# Designing a minibinder for YbeY

The target is the bacterial endoribonuclease YbeY.

Target sequence: MAVLIKNSQRLMKLNRSAIARVTGELLASLKLDDRDLSILLVDDRKIAVMNRDFFGKDRPTNVISFSYLDGMPGEAVGDIIISVERADDEAREADIPFYERLFGLIVHGLVHIMGYDHVKGASEARKMRYREKKLMGLVLEHPVFRALVE

Starting minibinder, 65 residues: MEFTPEELLEIIREANKEIFGDLLGDAAKRHGLKRIIKAVKKYGIRTPEEVVEVWLEELKKFAYE

Backbone model:
């Protein structure tokens, strides 16, 4: 298994190995450590194009994920595309560390890959929030994450 | 002008480069290929542009905000 970080933005210098390590532990907790995962770091302009093409919304969003969980064995379980601009703006608005928001978006994408979808109703939204909270707890306690935000 | 499965995959690879800067992985490129082959045959799809439209529609089914 590998967490593959692809960088397509120059707005922020990011510790890609730390992102991959913490994310790898999230995959292990989900029993997905035998699958690859791609995380694609983009700017607002690139993700706005994707948001238009896939959701009909001509504006940036913070994260888009593609689930291949039911796809072919031995291939990646998903792609998670994150706008670092949106993540940075949202982190500043919430007065939290950038990496805390970034991993919040990664966790959101992973929960979608696992088949949870908050738009299907209140019960499904509650399950998704619960799962996000559990995974985010693992992030906040991880020593590599703590080193990123100190 | 019919497309082999290999030709369809090459069209999809090129579209990934142009649309997404080669960011999406191999799973995204292969996802839905069987459905694309069926659509090409059933509807007489003859252009790479039409193939890309089908690929994006199949990919959209697995995209989440």
């Amino acid at each position: 298994m590998a967490v593959l970080i692809k960088n397509s933005q120059r707005l922020m210098k990011l510790n890609r190995s730390a992102i991959a390590r913490v994310t790898g532990e999230l995959l292990a907790s989900l029993k997905l450590d035998d699958r690859d995962l791609s995380i694609l770091l983009v700017d607002d302009r690139k993700i706005a194009v994707m948001n238009r093409d896939f959701f009909g919304k001509d504006r940036p969003t913070n994260v888009i994920s593609f689930s291949y969980l039911d796809g072919m064995p031995g291939e990646a379980v998903g792609d998670i595309i994150i706008s670092v601009e949106r993540a940075d703006d949202e982190a500043r608005e919430a007065d939290i560390p950038f990496y805390e928001r970034l991993f919040g978006l990664i966790v959101h994408g992973l929960v979608h890959i696992m088949g949870y979808d908050h738009v299907k109703g209140a019960s499904e939204a509650r399950k998704m929030r619960y799962r996000e909270k559990k995974l985010m707890g693992l992030v906040l306690e991880h020593p590599v994450f703590r080193a990123l935000v100190e | 002008m019919e497309f082999t499965p290999e030709e369809l995959l090459e069209i999809i690879r090129e579209a990934n480069k142009e649309i997404f800067g080669d960011l999406l992985g191999d799973a995204a490129k292969r996802h839905g290929l069987k459905r694309i082959i069926k659509a090409v045959k059933k509807y007489g799809i003859r252009t790479p542009e039409e193939v890309v439209e089908v690929w994006l529609e199949e990919l959209k089914k697995f995209a989440y905000e």

All structures and effects described here come from computation and were not measured in experiments.

## Helix 1, the following loop and helix 3

Problem: The starting design serves as the template, meaning the best binder so far. What does F20M do in its helix 1?

Solution: F20M leaves predicted binding about the same and is not kept. Binder Phe20 lies against target Met50 and Phe54, whereas methionine reaches only Phe54. A flexible hydrophobic side chain seems an adequate substitute for the ring.

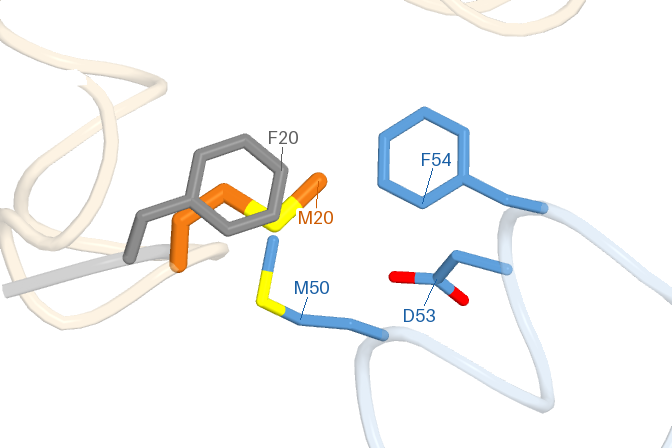
F20M beside target Met50, Asp53 and Phe54, with the old side chain gray, the new one orange and target residues blue. Throughout, dashed lines are the polar contacts of just the one model drawn; only those that persist from model to model count as bonds in the text.

Problem: What happens with F62R in helix 3?

Solution: The F62R variant is predicted to bind better and becomes the template. Binder Arg62 keeps the backbone hydrogen bond that Phe62 made with target Ser67. It also packs against target Ser67 and Tyr68 and forms a salt bridge with Asp70. A long, positive side chain plausibly suits this aromatic and acidic surface.

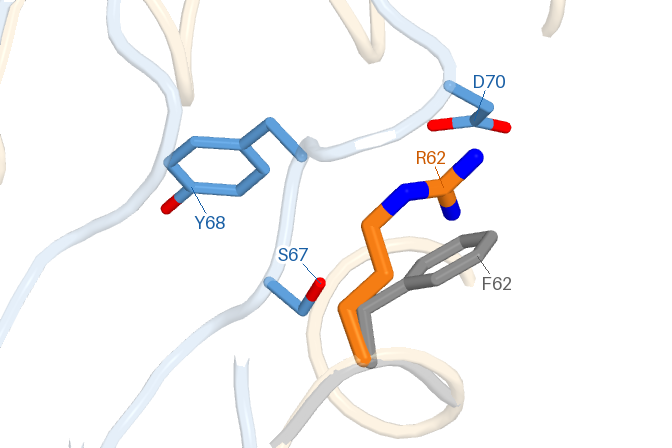
F62R with target Ser67, Tyr68 and Asp70.

Problem: How does L23R in the loop fare together with R62I?

Solution: With L23R and R62I, the design is predicted to bind worse, so both are dropped. Binder Leu23 rested on target Leu40 and Val42. Arginine loses Val42 and brings its positive charge close to target Lys46. Binder Ile62 packs on target Phe66 and Tyr68 but gives up the Asp70 salt bridge. Either change in charge could contribute.

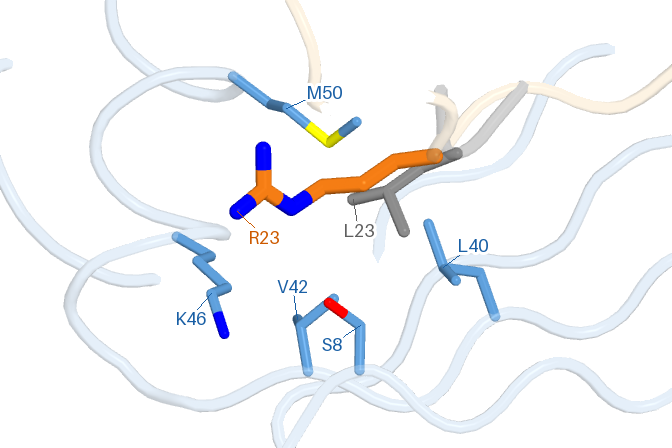
L23R among target Ser8, Leu40, Val42, Lys46 and Met50.

## Helix 3, the tail and neighbouring positions

Problem: What follows from A28R in helix 2, K60L in helix 3 and E65A in the tail?

Solution: This variant is predicted to bind worse and is set aside. Binder Arg28 lacks alanine's contact with target Tyr68, while Leu60 adds target Phe55 to the existing Phe54 contact. Binder Ala65 loses glutamate's salt bridge with target Lys57, and its backbone bonds to Arg59 instead of His108 and His112. No single edit can be blamed.

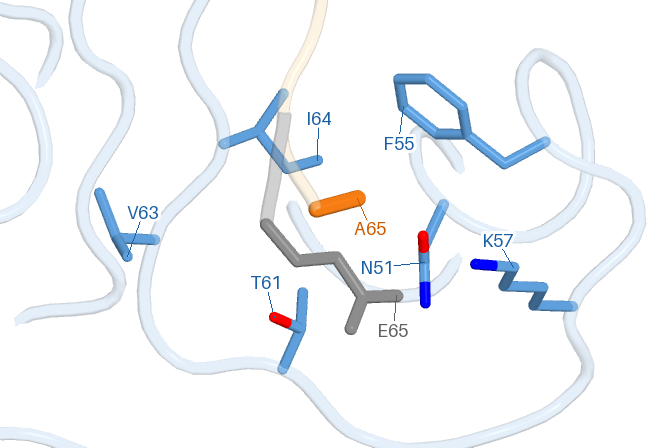
E65A near target Asn51, Phe55, Lys57, Thr61, Val63 and Ile64.

Problem: What is the effect of L59Y in helix 3?

Solution: L59Y is predicted to bind worse, and leucine stays. Like leucine, binder Tyr59 packs on target Phe54 and Phe66, and it adds Tyr68 and a hydrogen bond to Asp79. These extra contacts do not explain the decline. The larger, more polar ring may simply fit less comfortably.

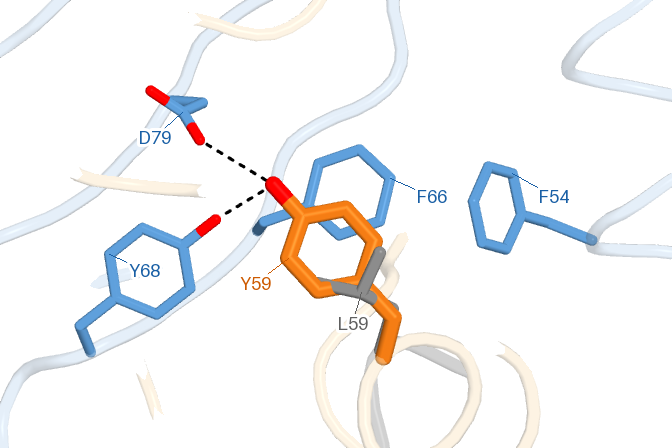
L59Y with target Phe54, Phe66, Tyr68 and Asp79.

Problem: How does the template respond to F20Y with E65N?

Solution: Together, F20Y and E65N are predicted to bind better, and both are carried forward. Binder Tyr20 keeps target Met50 and Phe54, extends to Val49 and Asp53, and hydrogen-bonds to Asp53. Its hydroxyl thus finds a partner at the edge of a hydrophobic patch. Binder Asn65 retains target Phe55 and the backbone bond to His108 but loses the links to Lys57 and His112. The individual contributions are unresolved.

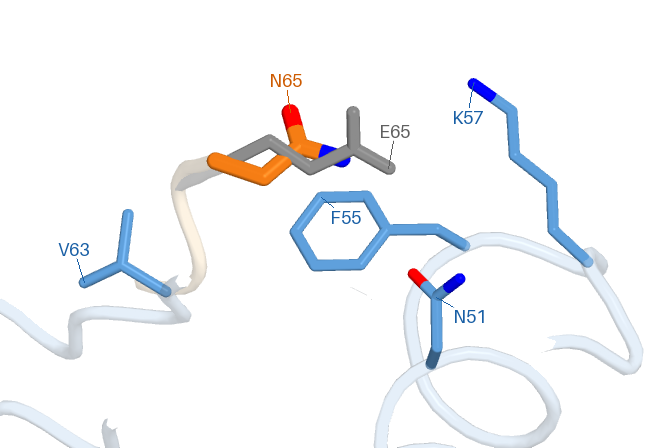
E65N beside target Asn51, Phe55, Lys57 and Val63.

Problem: What does L59P do?

Solution: L59P is predicted to bind far worse and is discarded. Binder Leu59 spanned target Phe54 and Phe66, but the proline variant cannot be placed reliably on the target. Proline lacks the amide hydrogen used in helical bonding, so it may distort helix 3 as well as removing leucine's packing.

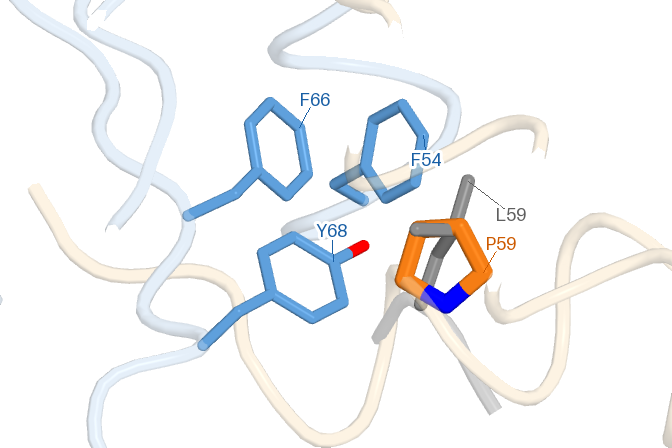
L59P with target Phe54, Phe66 and Tyr68.

Problem: What results from L24E in the loop plus L56A and R62F in helix 3?

Solution: The three edits give a design predicted to bind far worse, and none is kept. In the template, binder Leu24 touches target Met50 and Phe66, Leu56 touches Phe54, and Arg62 pairs with Asp70. The variant has no trustworthy bound model. Placing a charge against hydrophobic residues could be costly, as could the shortened side chain and the removal of arginine.

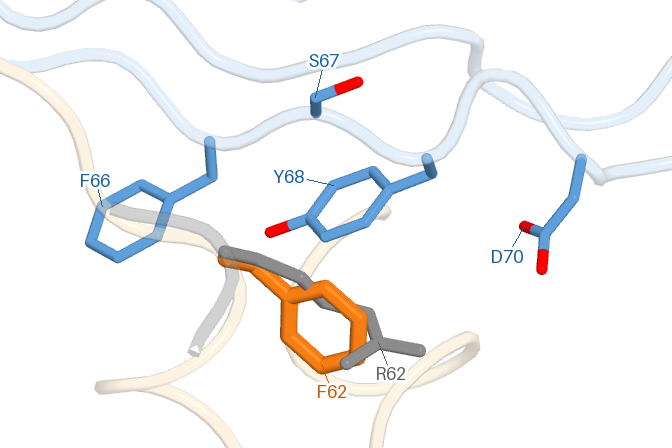
R62F with target Phe66, Ser67, Tyr68 and Asp70.

Problem: How do L59T, K60L and the tail edit Y64L fare?

Solution: This combination is predicted to bind far worse, leaving the template unchanged. Binder Leu59 and Lys60 both lay on target Phe54, while Tyr64 packed against target His112 and Asp117 and bonded to the Ser65 backbone. The new placement is too uncertain to read contacts from. Threonine is smaller and less helix-friendly than leucine, but the other edits may matter too.

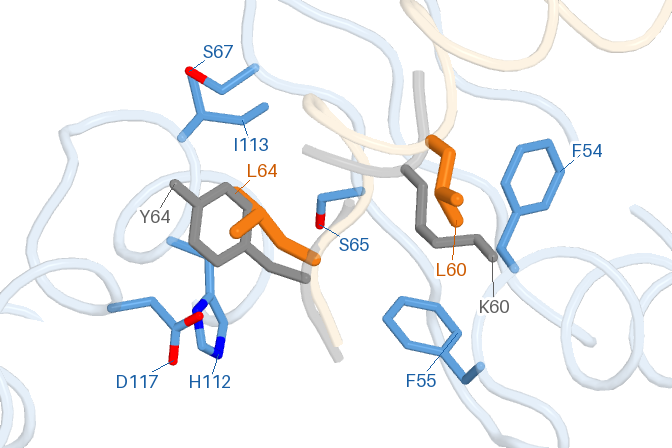
Y64L and K60L with target Phe54, Phe55, Ser65, Ser67, His112, Ile113 and Asp117.

## The rim of the interface

Problem: What comes of Y20F, H31V in helix 2 and R62V?

Solution: Predicted binding is about level with the template, which stays. Binder Phe20 gives up target Val49 and Asp53, and Val31 touches target Tyr68 as histidine did. Binder Val62 keeps only the backbone bond to target Ser67. The contacts do not explain why these losses are tolerated, but neither the hydroxyl nor the salt bridge appears indispensable.

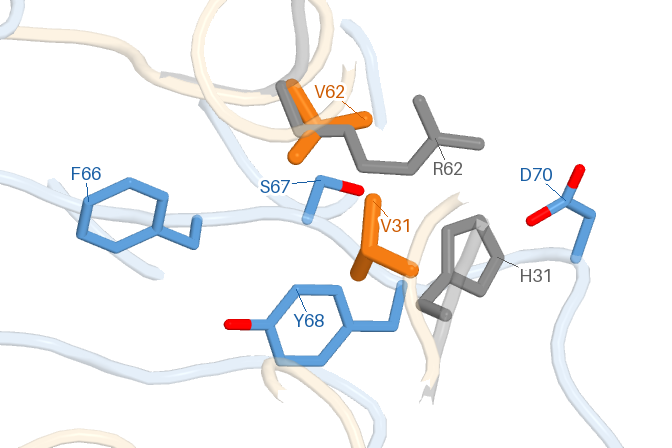
R62V and H31V near target Phe66, Ser67, Tyr68 and Asp70.

Problem: What about Y20D alone?

Solution: The Y20D variant is predicted to bind worse and is dropped. Binder Asp20 only grazes target Lys46, abandoning tyrosine's contacts with Val49, Met50, Asp53 and Phe54. Since methionine, phenylalanine and tyrosine are all tolerated, this position probably needs hydrophobic bulk.

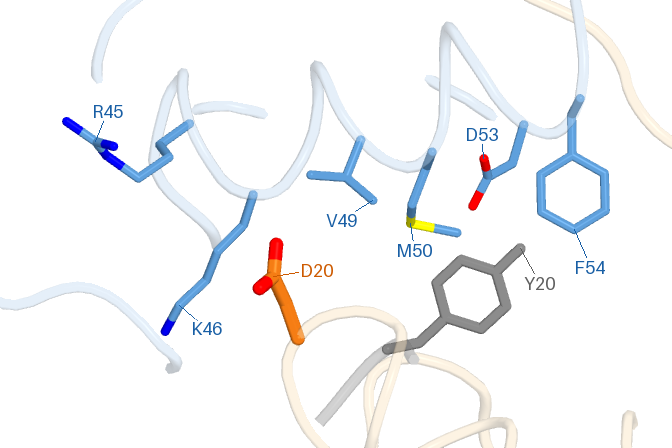
Y20D with target Arg45, Lys46, Val49, Met50, Asp53 and Phe54.

Problem: What is the effect of L23I with R30T and H31Y?

Solution: These edits make no clear difference to predicted binding and are not adopted. Binder Ile23 keeps target Leu40 and Val42, trading Met50 for Lys46 and Ile81. Binder Thr30 loses arginine's faint touch on target Glu75. Binder Tyr31 shifts from target Tyr68 to Asp70 and Gly71, hydrogen-bonding to Asp70. The changes look like an exchange of comparable contacts.

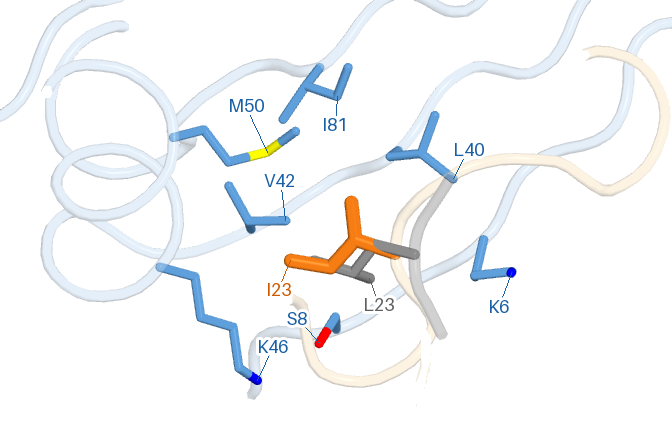
L23I among target Lys6, Ser8, Leu40, Val42, Lys46, Met50 and Ile81.

## The loop and the surrounding helices

Problem: What does G25S do in the loop?

Solution: With G25S alone, the design is predicted to bind better and becomes the template. Binder Gly25 already bonded to target Asp79 through its backbone. Serine keeps that bond and adds one from its hydroxyl. A small donor facing the carboxylate likely helps anchor the loop.

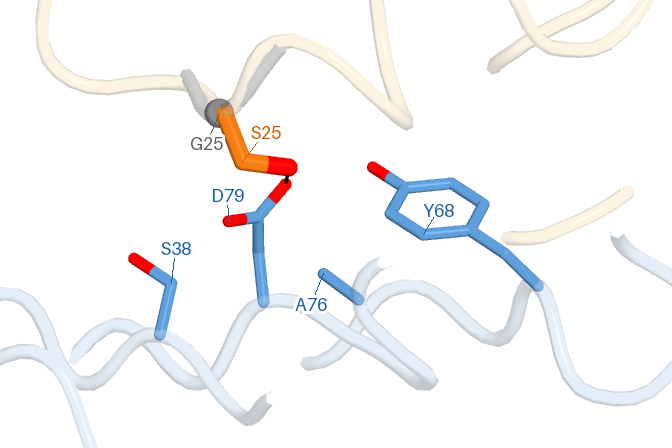
G25S beside target Ser38, Tyr68, Ala76 and Asp79.

Problem: How do D22G in the loop, H31S in helix 2 and E50K in helix 3 perform?

Solution: The variant is predicted to bind better, so all three edits are retained. Binder Gly22 loses aspartate's backbone bond to target Lys6, and Ser31 loses histidine's contacts with target Tyr68 and Asp70. Binder position 50 makes no lasting contact before or after. Meanwhile, binder Arg62 regains target Tyr68 and adds a bond to the Ser67 backbone. The edited residues' own contacts do not explain the gain, which may be indirect.

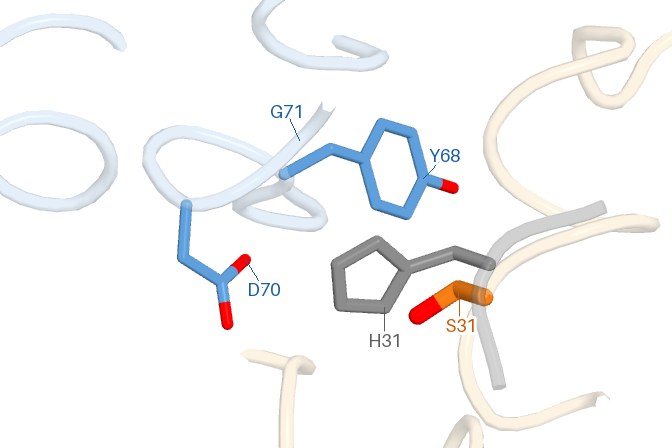
H31S near target Tyr68, Asp70 and Gly71.

Problem: What happens with P5K, K29G and L56I, one in each helix?

Solution: This set is predicted to bind better and forms the new template. Binder positions 5 and 29 have no stable target contact in either form, and Ile56 packs on target Phe54 as leucine did. Binder Leu24 gains target Met50 and Asp79, while Leu59 loses Tyr68. The binder may settle differently, but the cause is unclear.

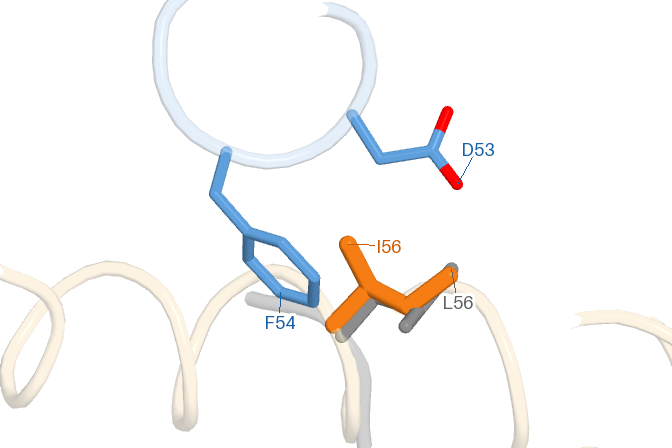
L56I beside target Asp53 and Phe54.

Problem: How does K60Q fare in helix 3?

Solution: K60Q is predicted to bind about equally well, and lysine remains. Binder Gln60 preserves the packing on target Phe54 and adds a hydrogen bond to the Asp53 backbone. The methylene groups shared by both side chains may matter more than their tips.

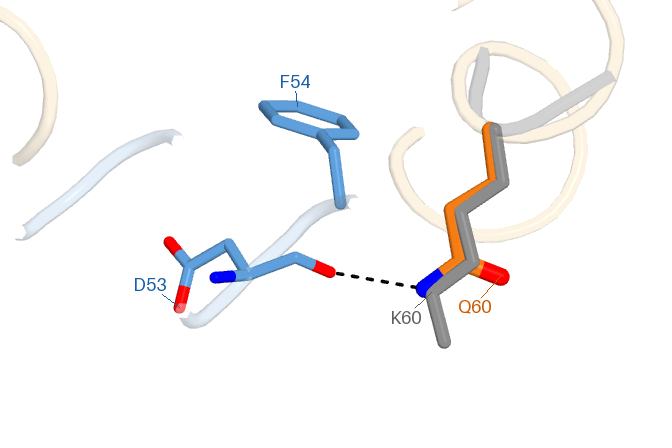
K60Q with target Asp53 and Phe54.

Problem: What follows from I12F in helix 1, L23A in the loop and I37A in helix 2?

Solution: Predicted binding is essentially unchanged, and the template stands. Binder positions 12 and 37 form no persistent target contacts with either residue. Leu23 touched target Ser8 and Leu40, whereas Ala23 touches Met50 and Ile81. The backbone bond to target Lys6 passes to binder Gly22, suggesting that the loop adapts to a smaller side chain.

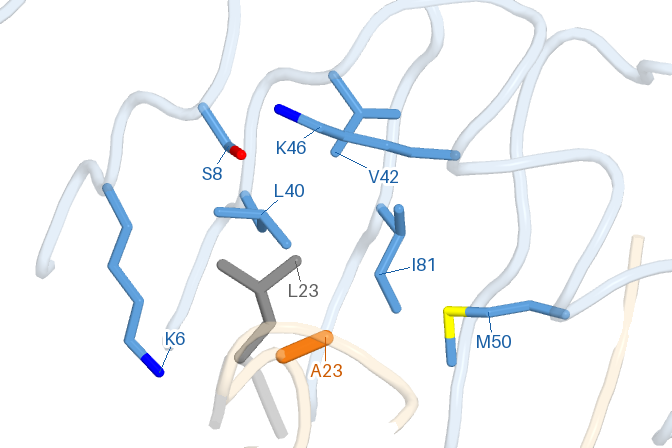
L23A among target Lys6, Ser8, Leu40, Val42, Lys46, Met50 and Ile81.

## The whole interface

The best design carries P5K, F20Y, D22G, G25S, K29G, H31S, E50K, L56I, F62R and E65N. It is predicted to bind far better than the starting design, with a confidently modelled interface.

Final sequence: MEFTKEELLEIIREANKEIYGGLLSDAAGRSGLKRIIKAVKKYGIRTPEKVVEVWIEELKKRAYN

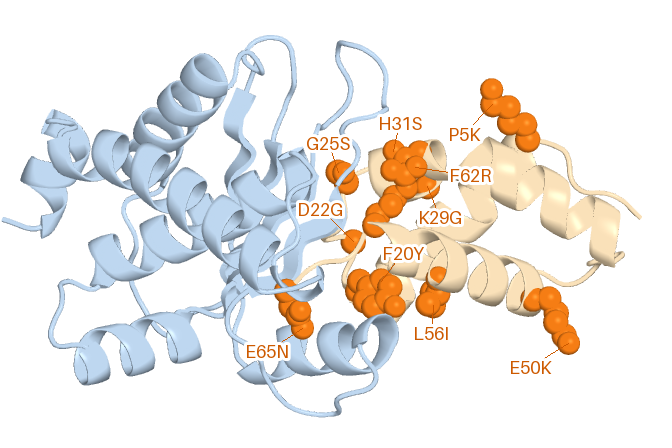
The final complex, with the target pale blue, the binder pale orange and side chains that differ from the start as orange spheres.

The predictions favor hydrophobic cover over target Met50, Phe54, Phe55 and Phe66. That means a sizeable hydrophobic or aromatic residue at binder position 20, leucine at 24 and 59, and leucine or isoleucine at 56, supported by the stem of Lys60 and by Ala63. Binder Ala27 and Ala28 rest on target Tyr68, and position 23 accepts aliphatic side chains of several sizes.

Around this core, the models favor binder Ser25 donating hydrogen bonds to target Asp79, and Arg62, helpful though replaceable, reaching target Asp70. The backbones of binder residues 62, 64 and 65 bond to target Ser67, Ser65 and His108, respectively.

The predictions argue against aspartate at binder position 20 and proline or tyrosine at 59. Arginine at 23 or 28, glutamate at 24 and threonine at 59 also warrant caution, although each appears only alongside other edits.